Refining a minibinder against a PAAR domain-containing protein

The target is a PAAR domain-containing protein from Gammaproteobacteria.

Target sequence: MPALTCLGDATTHGGKVISATSTMYVEGVQVALVGDSVSCPLHGSNHIQQGDPTVFDNGVQVVVHDCVCECGCKVISFRNEMVD

Starting minibinder: EAFLEGLPDSLRRVYHAFFDDFRERDPRVAELFREMFMRVTREESERRQREIFEELARGISSPALLTSFTTAFEVTQRALRSEAARAARLAHQ

Modelled complex:
């Protein structure tokens, strides 16, 4: 299972996850859902379009490593929820 | 990609995400990233890691690619610190 994406995680275009609206946390950092926002130095703020098809929070897919955003960048996450 | 076989999954995931992105944008920058990642992950000193990054970053003239390359370096360092912390905790169990 890919690592869960959290607030502040980087993107491949040099941006980061700037909102996280789930009820889940990893190491005290809130997990992002599909529809949460990223910043992008190249394309401006936009939204995460993709999540893990098997993990949901209140009916919304949870975002994981390598999920794509509207601008084409991907989120980079390396925390596992069970690491600690 | 033999150099990846000894690395934790977290580092392998960081590598592939950035390498694939750079390859689509500029294959020469993808090769600079590959070299940076390989050398940085073998280096224990963060000062020397930054020296490696700065050396290779001089080969990038595109501001957009340089921004992405800088982020890739910072993420690699964070992943290395996270893995070191994890290893230290497991050693106490």
């Amino acid at each position: 299972m890919p690592a869960l994406t959290c607030l502040g995680d980087a993107t491949t275009h040099g941006g980061k996850v700037i909102s996280a609206t789930s009820t889940m946390y990893v190491e005290g950092v809130q997990v992002a859902l599909v529809g949460d926002s990223v910043s992008c130095p190249l394309h401006g703020s936009n939204h995460i379009q993709q999540g893990d098809p098997t993990v949901f929070d209140n009916g919304v897919q949870v975002v994981v490593h390598d999920c794509v955003c509207e601008c084409g960048c991907k989120v980079i996450s390396f925390r596992n929820e069970m690491v600690d | 990609e033999a150099f990846l076989e000894g690395l934790p999954d977290s580092l392998r995931r960081v590598y592939h995400a950035f390498f694939d992105d750079f390859r689509e944008r500029d294959p020469r920058v993808a090769e600079l990233f590959r070299e940076m990642f390989m050398r940085v992950t073998r280096e224990e000193s963060e000062r020397r890691q930054r020296e490696i990054f700065e050396e290779l970053a001089r080969g990038i003239s595109s501001p957009a690619l340089l921004t992405s390359f800088t982020t890739a370096f910072e993420v690699t360092q964070r992943a290395l610190r996270s893995e070191a912390a994890r290893a230290a905790r497991l050693a106490h169990q």

All structures and binding outcomes described here are computed, and none comes from an experiment.

Carrying Ala17Ser, in helix 2, the first candidate is probably a stronger binder than the starting design. Alanine only grazes the target's Thr12, His65, Asp66 and Ile76, whereas serine hydrogen-bonds to His65 and Asp66. The likely benefit is that a hydroxyl reaches these polar partners while adding little bulk. This becomes the best design so far.

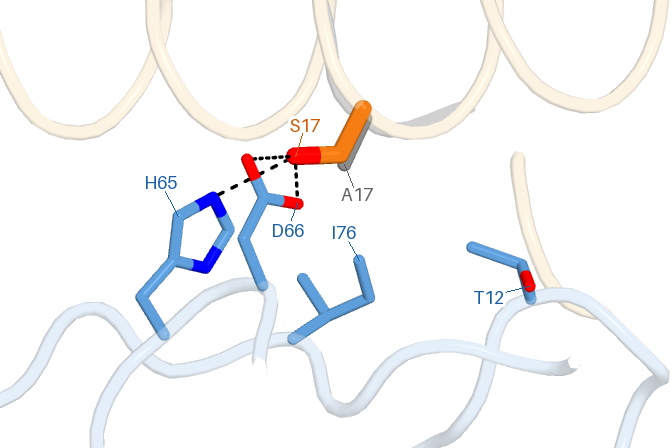
Ala17Ser, with the old side chain in gray, the new one in orange and target residues Thr12, His65, Asp66 and Ile76 in blue. In every panel, a dashed line is a polar contact in that particular model; the description keeps to bonds found in a majority of the models.

The Arg25Leu variant, also changed in helix 2, should bind far less tightly than the best design so far. Arginine lightly touches the target's Thr12, His13 and Leu42, and leucine settles against Leu42. Elsewhere, binder Asp21 gains a hydrogen bond to target Thr12 and a salt bridge to target Lys74, binder Ser68 shifts its hydrogen bond from the backbone of Thr12 to that of His13, and binder Ser82 leaves target Phe78. The new contacts apparently cannot replace what arginine's charge or reach provides, and Arg25 stays.

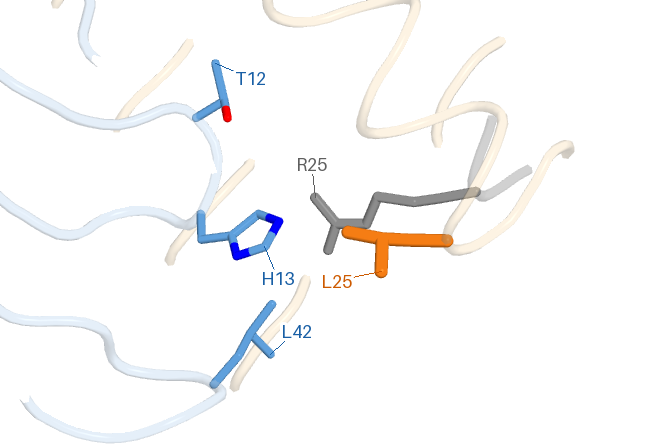
Arg25Leu beside target residues Thr12, His13 and Leu42.

With Arg25Ser and the helix 5 swaps Ser82Leu and Arg86Lys, engagement with the target likely fades sharply. Serine at 25 loses arginine's light contacts, leucine at 82 lies against target Phe78 as serine did, and neither residue at 86 holds a steady contact. Losing Arg25 is a plausible cause, given the previous candidate, but the three effects cannot be separated. None of the swaps is kept.

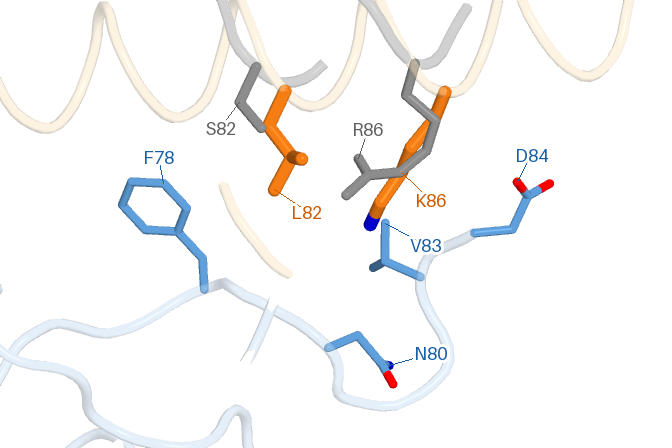
Ser82Leu and Arg86Lys with target residues Phe78, Asn80, Val83 and Asp84.

For Asp20Glu, in helix 2, predicted affinity stays about level with the best design so far. The swap lengthens the side chain and preserves its charge, and neither version has a lasting contact with the target. Binder Arg86 comes to rest on target Asn80, with no evident benefit. Asp20 is retained.

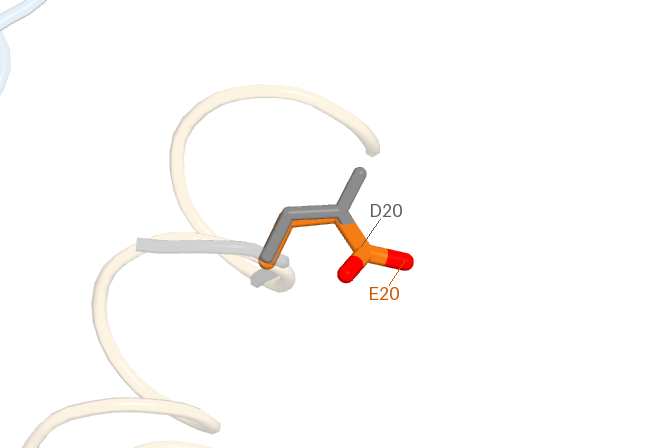
Asp20Glu, with no target residue near enough to draw.

For Arg25Met combined with Ala64Lys and Arg89Pro in helix 5, the predicted outcome is a large loss of affinity. Beforehand, Arg25 grazes the target, Ala64 rests on target Leu42, and Arg89 has no steady partner. The variant cannot be placed reliably on the target, so its contacts are unknown. Removing Arg25, adding a long cationic side chain beside Leu42 and putting proline in a helix could each contribute. The candidate is dropped.

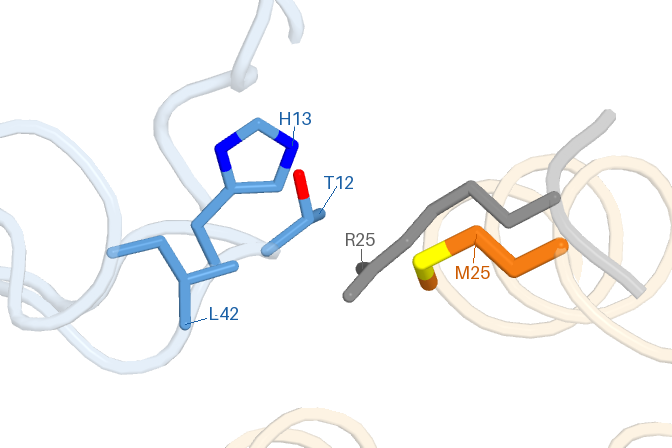
Arg25Met with target residues Thr12, His13 and Leu42.

Carrying Phe18Ala, the design is probably a much weaker binder than the best so far. From helix 2, the phenylalanine ring lies against the target's Thr12 and Ile76, and alanine keeps neither contact. A methyl group seems too small to cover this largely nonpolar patch. Binder Arg78 gains a contact with target Phe78, but this does not appear to compensate, and Phe18 stays.

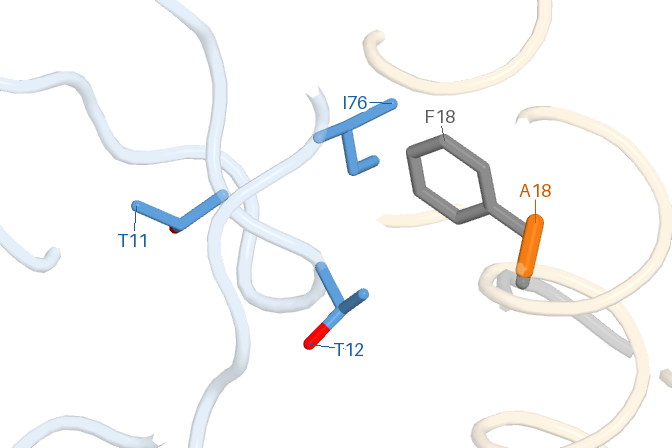
Phe18Ala beside target residues Thr11, Thr12 and Ile76.

The Thr67Asn variant, changed in helix 5, should bind less tightly than the best design so far. Threonine sits against target Pro41, while asparagine only brushes the target's His13, Gly14 and Pro41. Threonine's methyl group presumably suits the nonpolar proline ring better than an amide does. The swap is set aside.

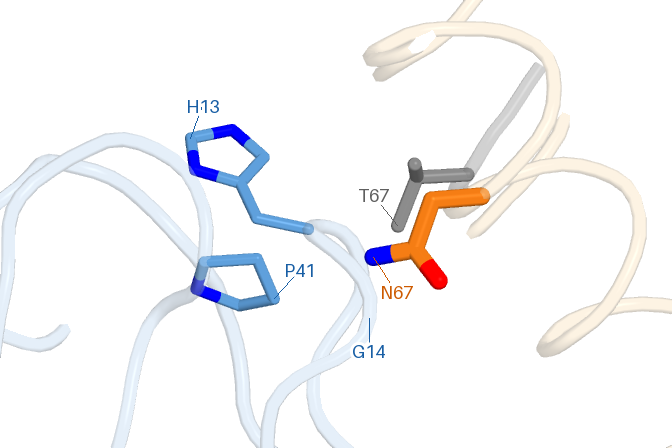
Thr67Asn with target residues His13, Gly14 and Pro41.

With Asp9Glu, engagement with the target likely remains steady. Neither acidic residue makes a persistent contact from this position early in helix 2, so the extra methylene seems to have nothing to act on. The binder keeps Asp9.

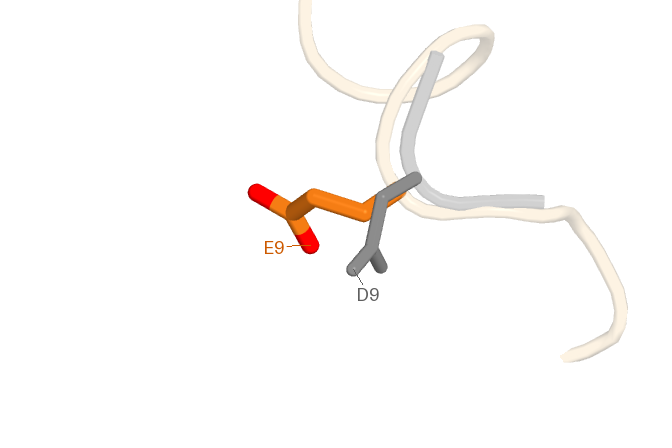
Asp9Glu, with no target residue within drawing distance.

For Phe18Ser together with Thr71Gln and Ala79Met in helix 5, computed affinity falls far below that of the best design so far. All three original residues touch the target: Phe18 at Thr12 and Ile76, Thr71 at Gly14, and Ala79 at Phe78. No dependable bound arrangement emerges for the variant. Losing the ring may be enough, as Phe18Ala suggests, though the two longer side chains could also crowd the interface. All three swaps are discarded.

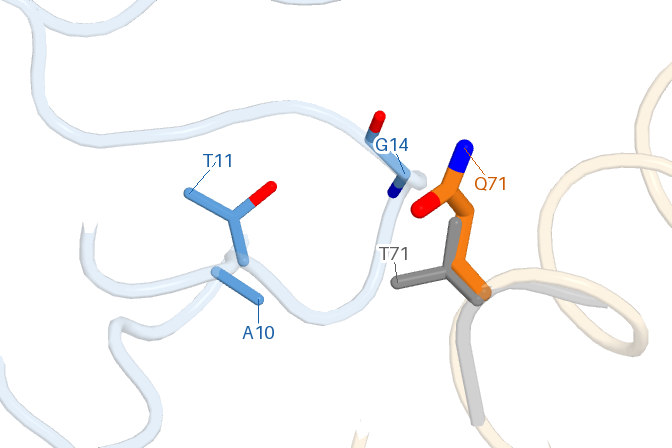
Thr71Gln, with the variant laid onto the earlier design's pose, beside target residues Ala10, Thr11 and Gly14.

For Arg25Gln with the helix 5 swaps Arg78Lys and Ser82Ala, the prediction is a large loss of affinity. Glutamine retains only a faint touch on target His13. Lysine lies against target Phe78, where arginine skimmed Ala10 and Phe78, and alanine keeps serine's contact with Phe78 while adding target Met82. These closer contacts do not explain the loss. Every replacement of Arg25 has accompanied a steep predicted drop, although only Arg25Leu isolates the position. The candidate is not carried forward.

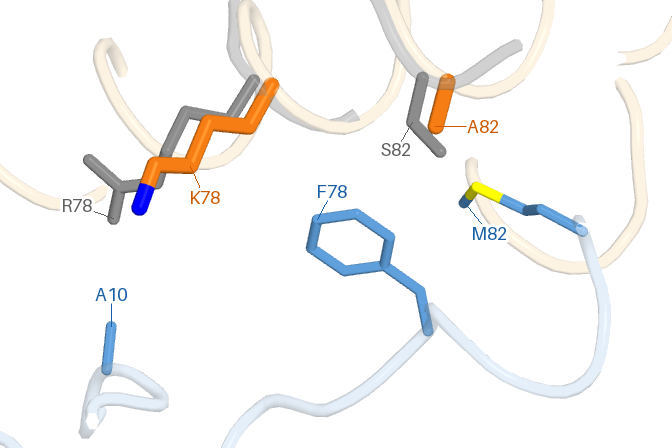
Arg78Lys and Ser82Ala with target residues Ala10, Phe78 and Met82.

Carrying His16Leu, in helix 2, the candidate probably binds much like the best design so far. Neither histidine nor leucine is in steady contact with the target, so the added hydrophobic surface apparently finds no partner. His16 remains.

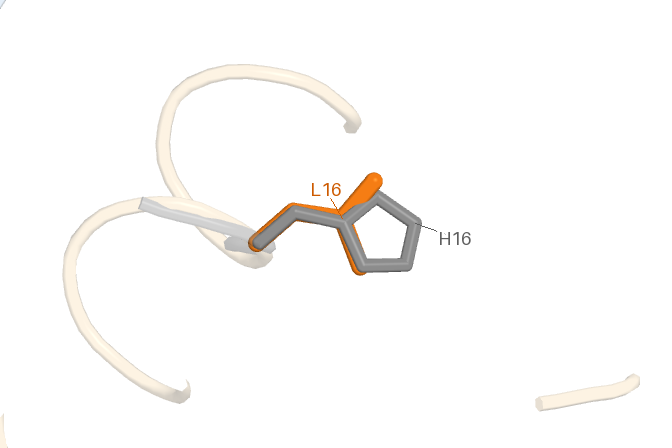
His16Leu, with no target residue close enough to show.

The variant with Ala2Glu in helix 1, Met38Gln in helix 3 and Ala64Glu in helix 5 should bind more tightly than the best design so far. Positions 2 and 38 have no steady target contact before or after. Glutamate at 64 rests on target Leu42 as alanine did, presumably through its methylene groups. Farther along helix 5, binder Arg78 hydrogen-bonds to the backbone of target Gly8 and leans on target Phe78, while binder Glu83 hydrogen-bonds to target Asn80. The helix may be better seated, but no single swap can take the credit. All three are carried forward.

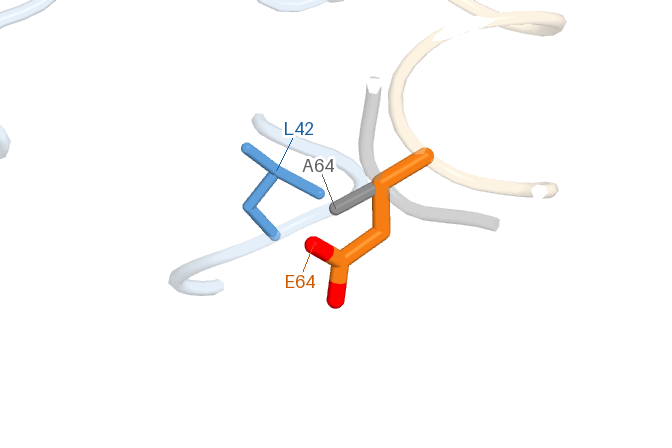
Ala64Glu beside target residue Leu42.

With His16Arg added to that design, engagement with the target likely intensifies. Arginine, like histidine, makes no lasting target contact, so the contacts do not explain the gain. Since leucine made little difference on the earlier background, a longer-range effect of the positive charge is one possibility. This candidate becomes the best design so far.

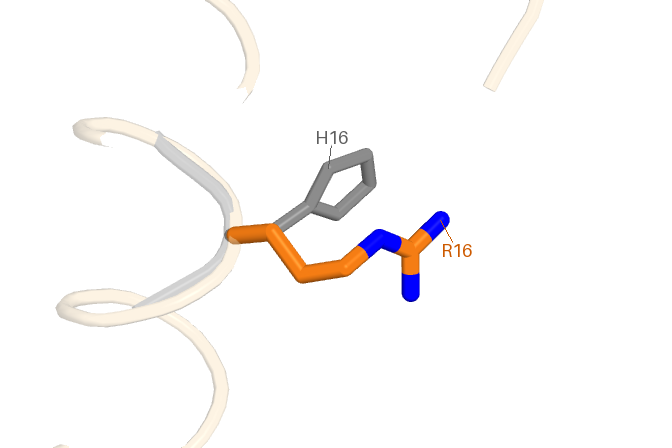
His16Arg, with no target residue near enough to appear.

For Ser17Ala, Gln38Met and Glu64Ala, which restore three starting residues, modelled affinity falls steeply relative to the best design so far. Position 17 trades its hydrogen bonds to the target's His65 and Asp66 for glancing contacts. Position 38 still has no steady partner, position 64 still meets target Leu42, and binder Ser10 gains a contact with target Phe78. The lost hydrogen bonds probably matter, since Ala17Ser helped on its own, but the other reversions may share the cost. Ser17, Gln38 and Glu64 stay.

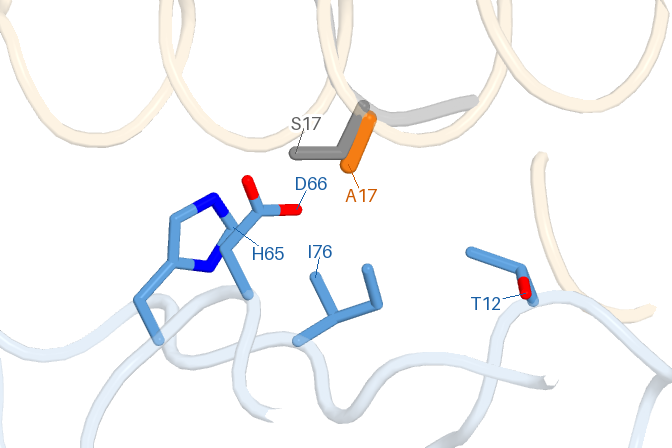
Ser17Ala with target residues Thr12, His65, Asp66 and Ile76.

For Thr71Leu, the expected outcome is a large loss of affinity. Threonine in helix 5 fits against Gly14 in a target strand, and the leucine variant has no trustworthy placement on the target. Because glycine lacks a side chain, the helix can approach its backbone closely, perhaps leaving no room for a larger residue. That reading also fits the earlier candidate containing Thr71Gln. Thr71 is retained.

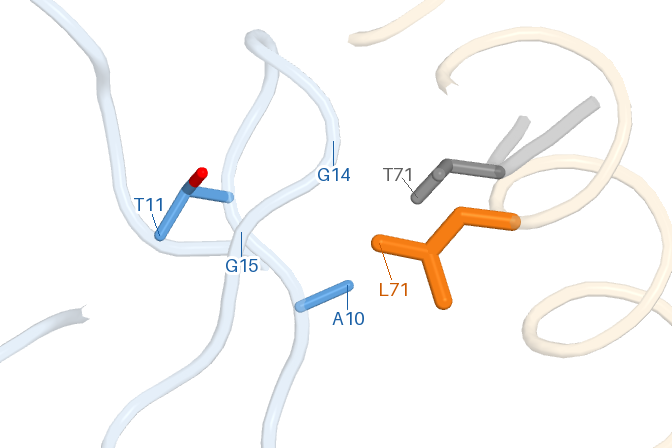
Thr71Leu beside target residues Ala10, Thr11, Gly14 and Gly15.

Carrying Arg86Tyr, late in helix 5, the binder is probably much weaker than the best design so far. Arginine now lies against target Asn80, whereas tyrosine finds no steady partner. Binder Arg13 also loses its backbone hydrogen bond to target His65, while binder Ser10 picks up target Phe78. A flexible, charged side chain may follow the polar Asn80 loop better than a rigid ring can. Arg86 stays.

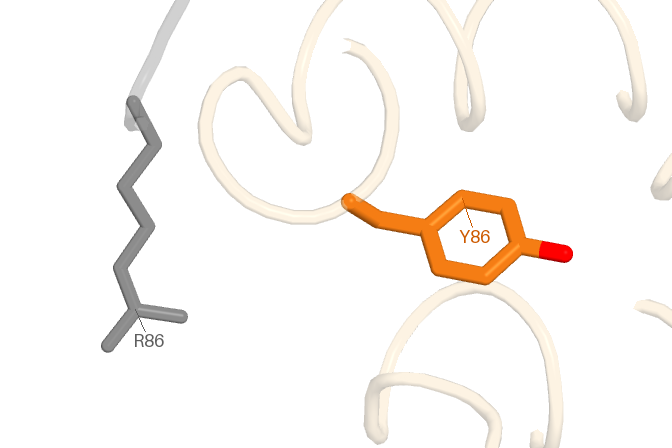
Arg86Tyr, with the old binder laid onto the new pose and no target residue close enough to draw.

The Phe18Asn variant should bind far less tightly than the best design so far. The swap removes the ring that covers the target's Thr12 and Ile76, and the modelled complex becomes too uncertain to assign contacts. Like alanine and serine before it, asparagine lacks the nonpolar bulk this patch appears to need. The swap is rejected.

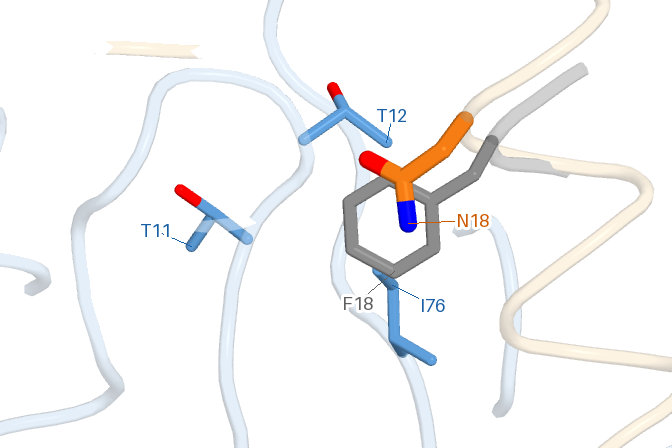
Phe18Asn with target residues Thr11, Thr12 and Ile76.

With Glu64Leu, Ser68Gly and Arg86Gln, all in helix 5, engagement likely fades a great deal. Leucine keeps the contact with target Leu42 and adds Pro41. Glycine gives up serine's hydrogen bond to the backbone of target Thr12 and only grazes Gly14, and glutamine loses the contact with target Asn80. Binder Ala79 gains target Phe78, but binder Arg13 loses its contact with target Ala3 and its hydrogen bonds to the target backbone at Ser77 and Arg79. Lost polar contacts and glycine's tendency to loosen helices may both contribute, though no swap is isolated. None is kept.

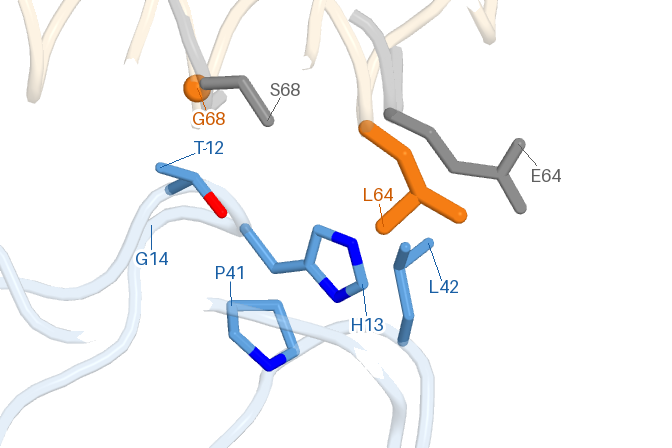
Glu64Leu and Ser68Gly with target residues Thr12, His13, Gly14, Pro41 and Leu42.

The best design overall carries Ala2Glu, His16Arg, Ala17Ser, Met38Gln and Ala64Glu. It is predicted to bind far better than the starting design, and its interface is modelled with confidence.

Final sequence: EEFLEGLPDSLRRVYRSFFDDFRERDPRVAELFREMFQRVTREESERRQREIFEELARGISSPELLTSFTTAFEVTQRALRSEAARAARLAHQ

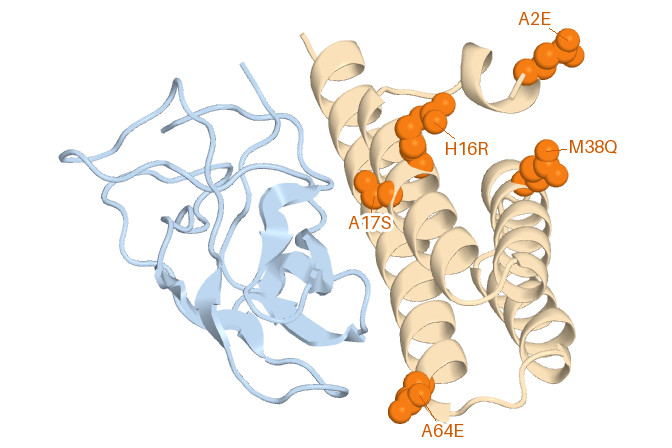
The whole final complex, with the target in pale blue, the binder in pale orange and the side chains that differ from the start as orange spheres.

Against this target, the predictions favor an interface carried by helices 2 and 5. On helix 2, they favor a small hydroxyl side chain at 17 for the target's His65 and Asp66, and a large nonpolar ring at 18 for its Thr12 and Ile76. Binder Asp21 also rests on Thr12, while binder Arg13 meets the target's Ala3 and His65 and hydrogen-bonds to its backbone at Ser77 and Arg79, though neither position was varied. Arginine is preferred at 16 and 25 despite little or no direct contact.

On helix 5, the predictions favor compact threonines at 67 and 71, facing the target's Pro41 and Gly14, and arginine at 86, which joins binder Glu83 at target Asn80. Glutamate at 64 against target Leu42 and serine at 68 bonded to the backbone of target Thr12 are supported only by combined swaps, as are binder Arg78 and Ser82 on target Phe78. The changes predicted to be worth avoiding are shrinking Phe18 or making it polar, replacing Arg25, enlarging Thr71, and placing asparagine at 67 or tyrosine at 86.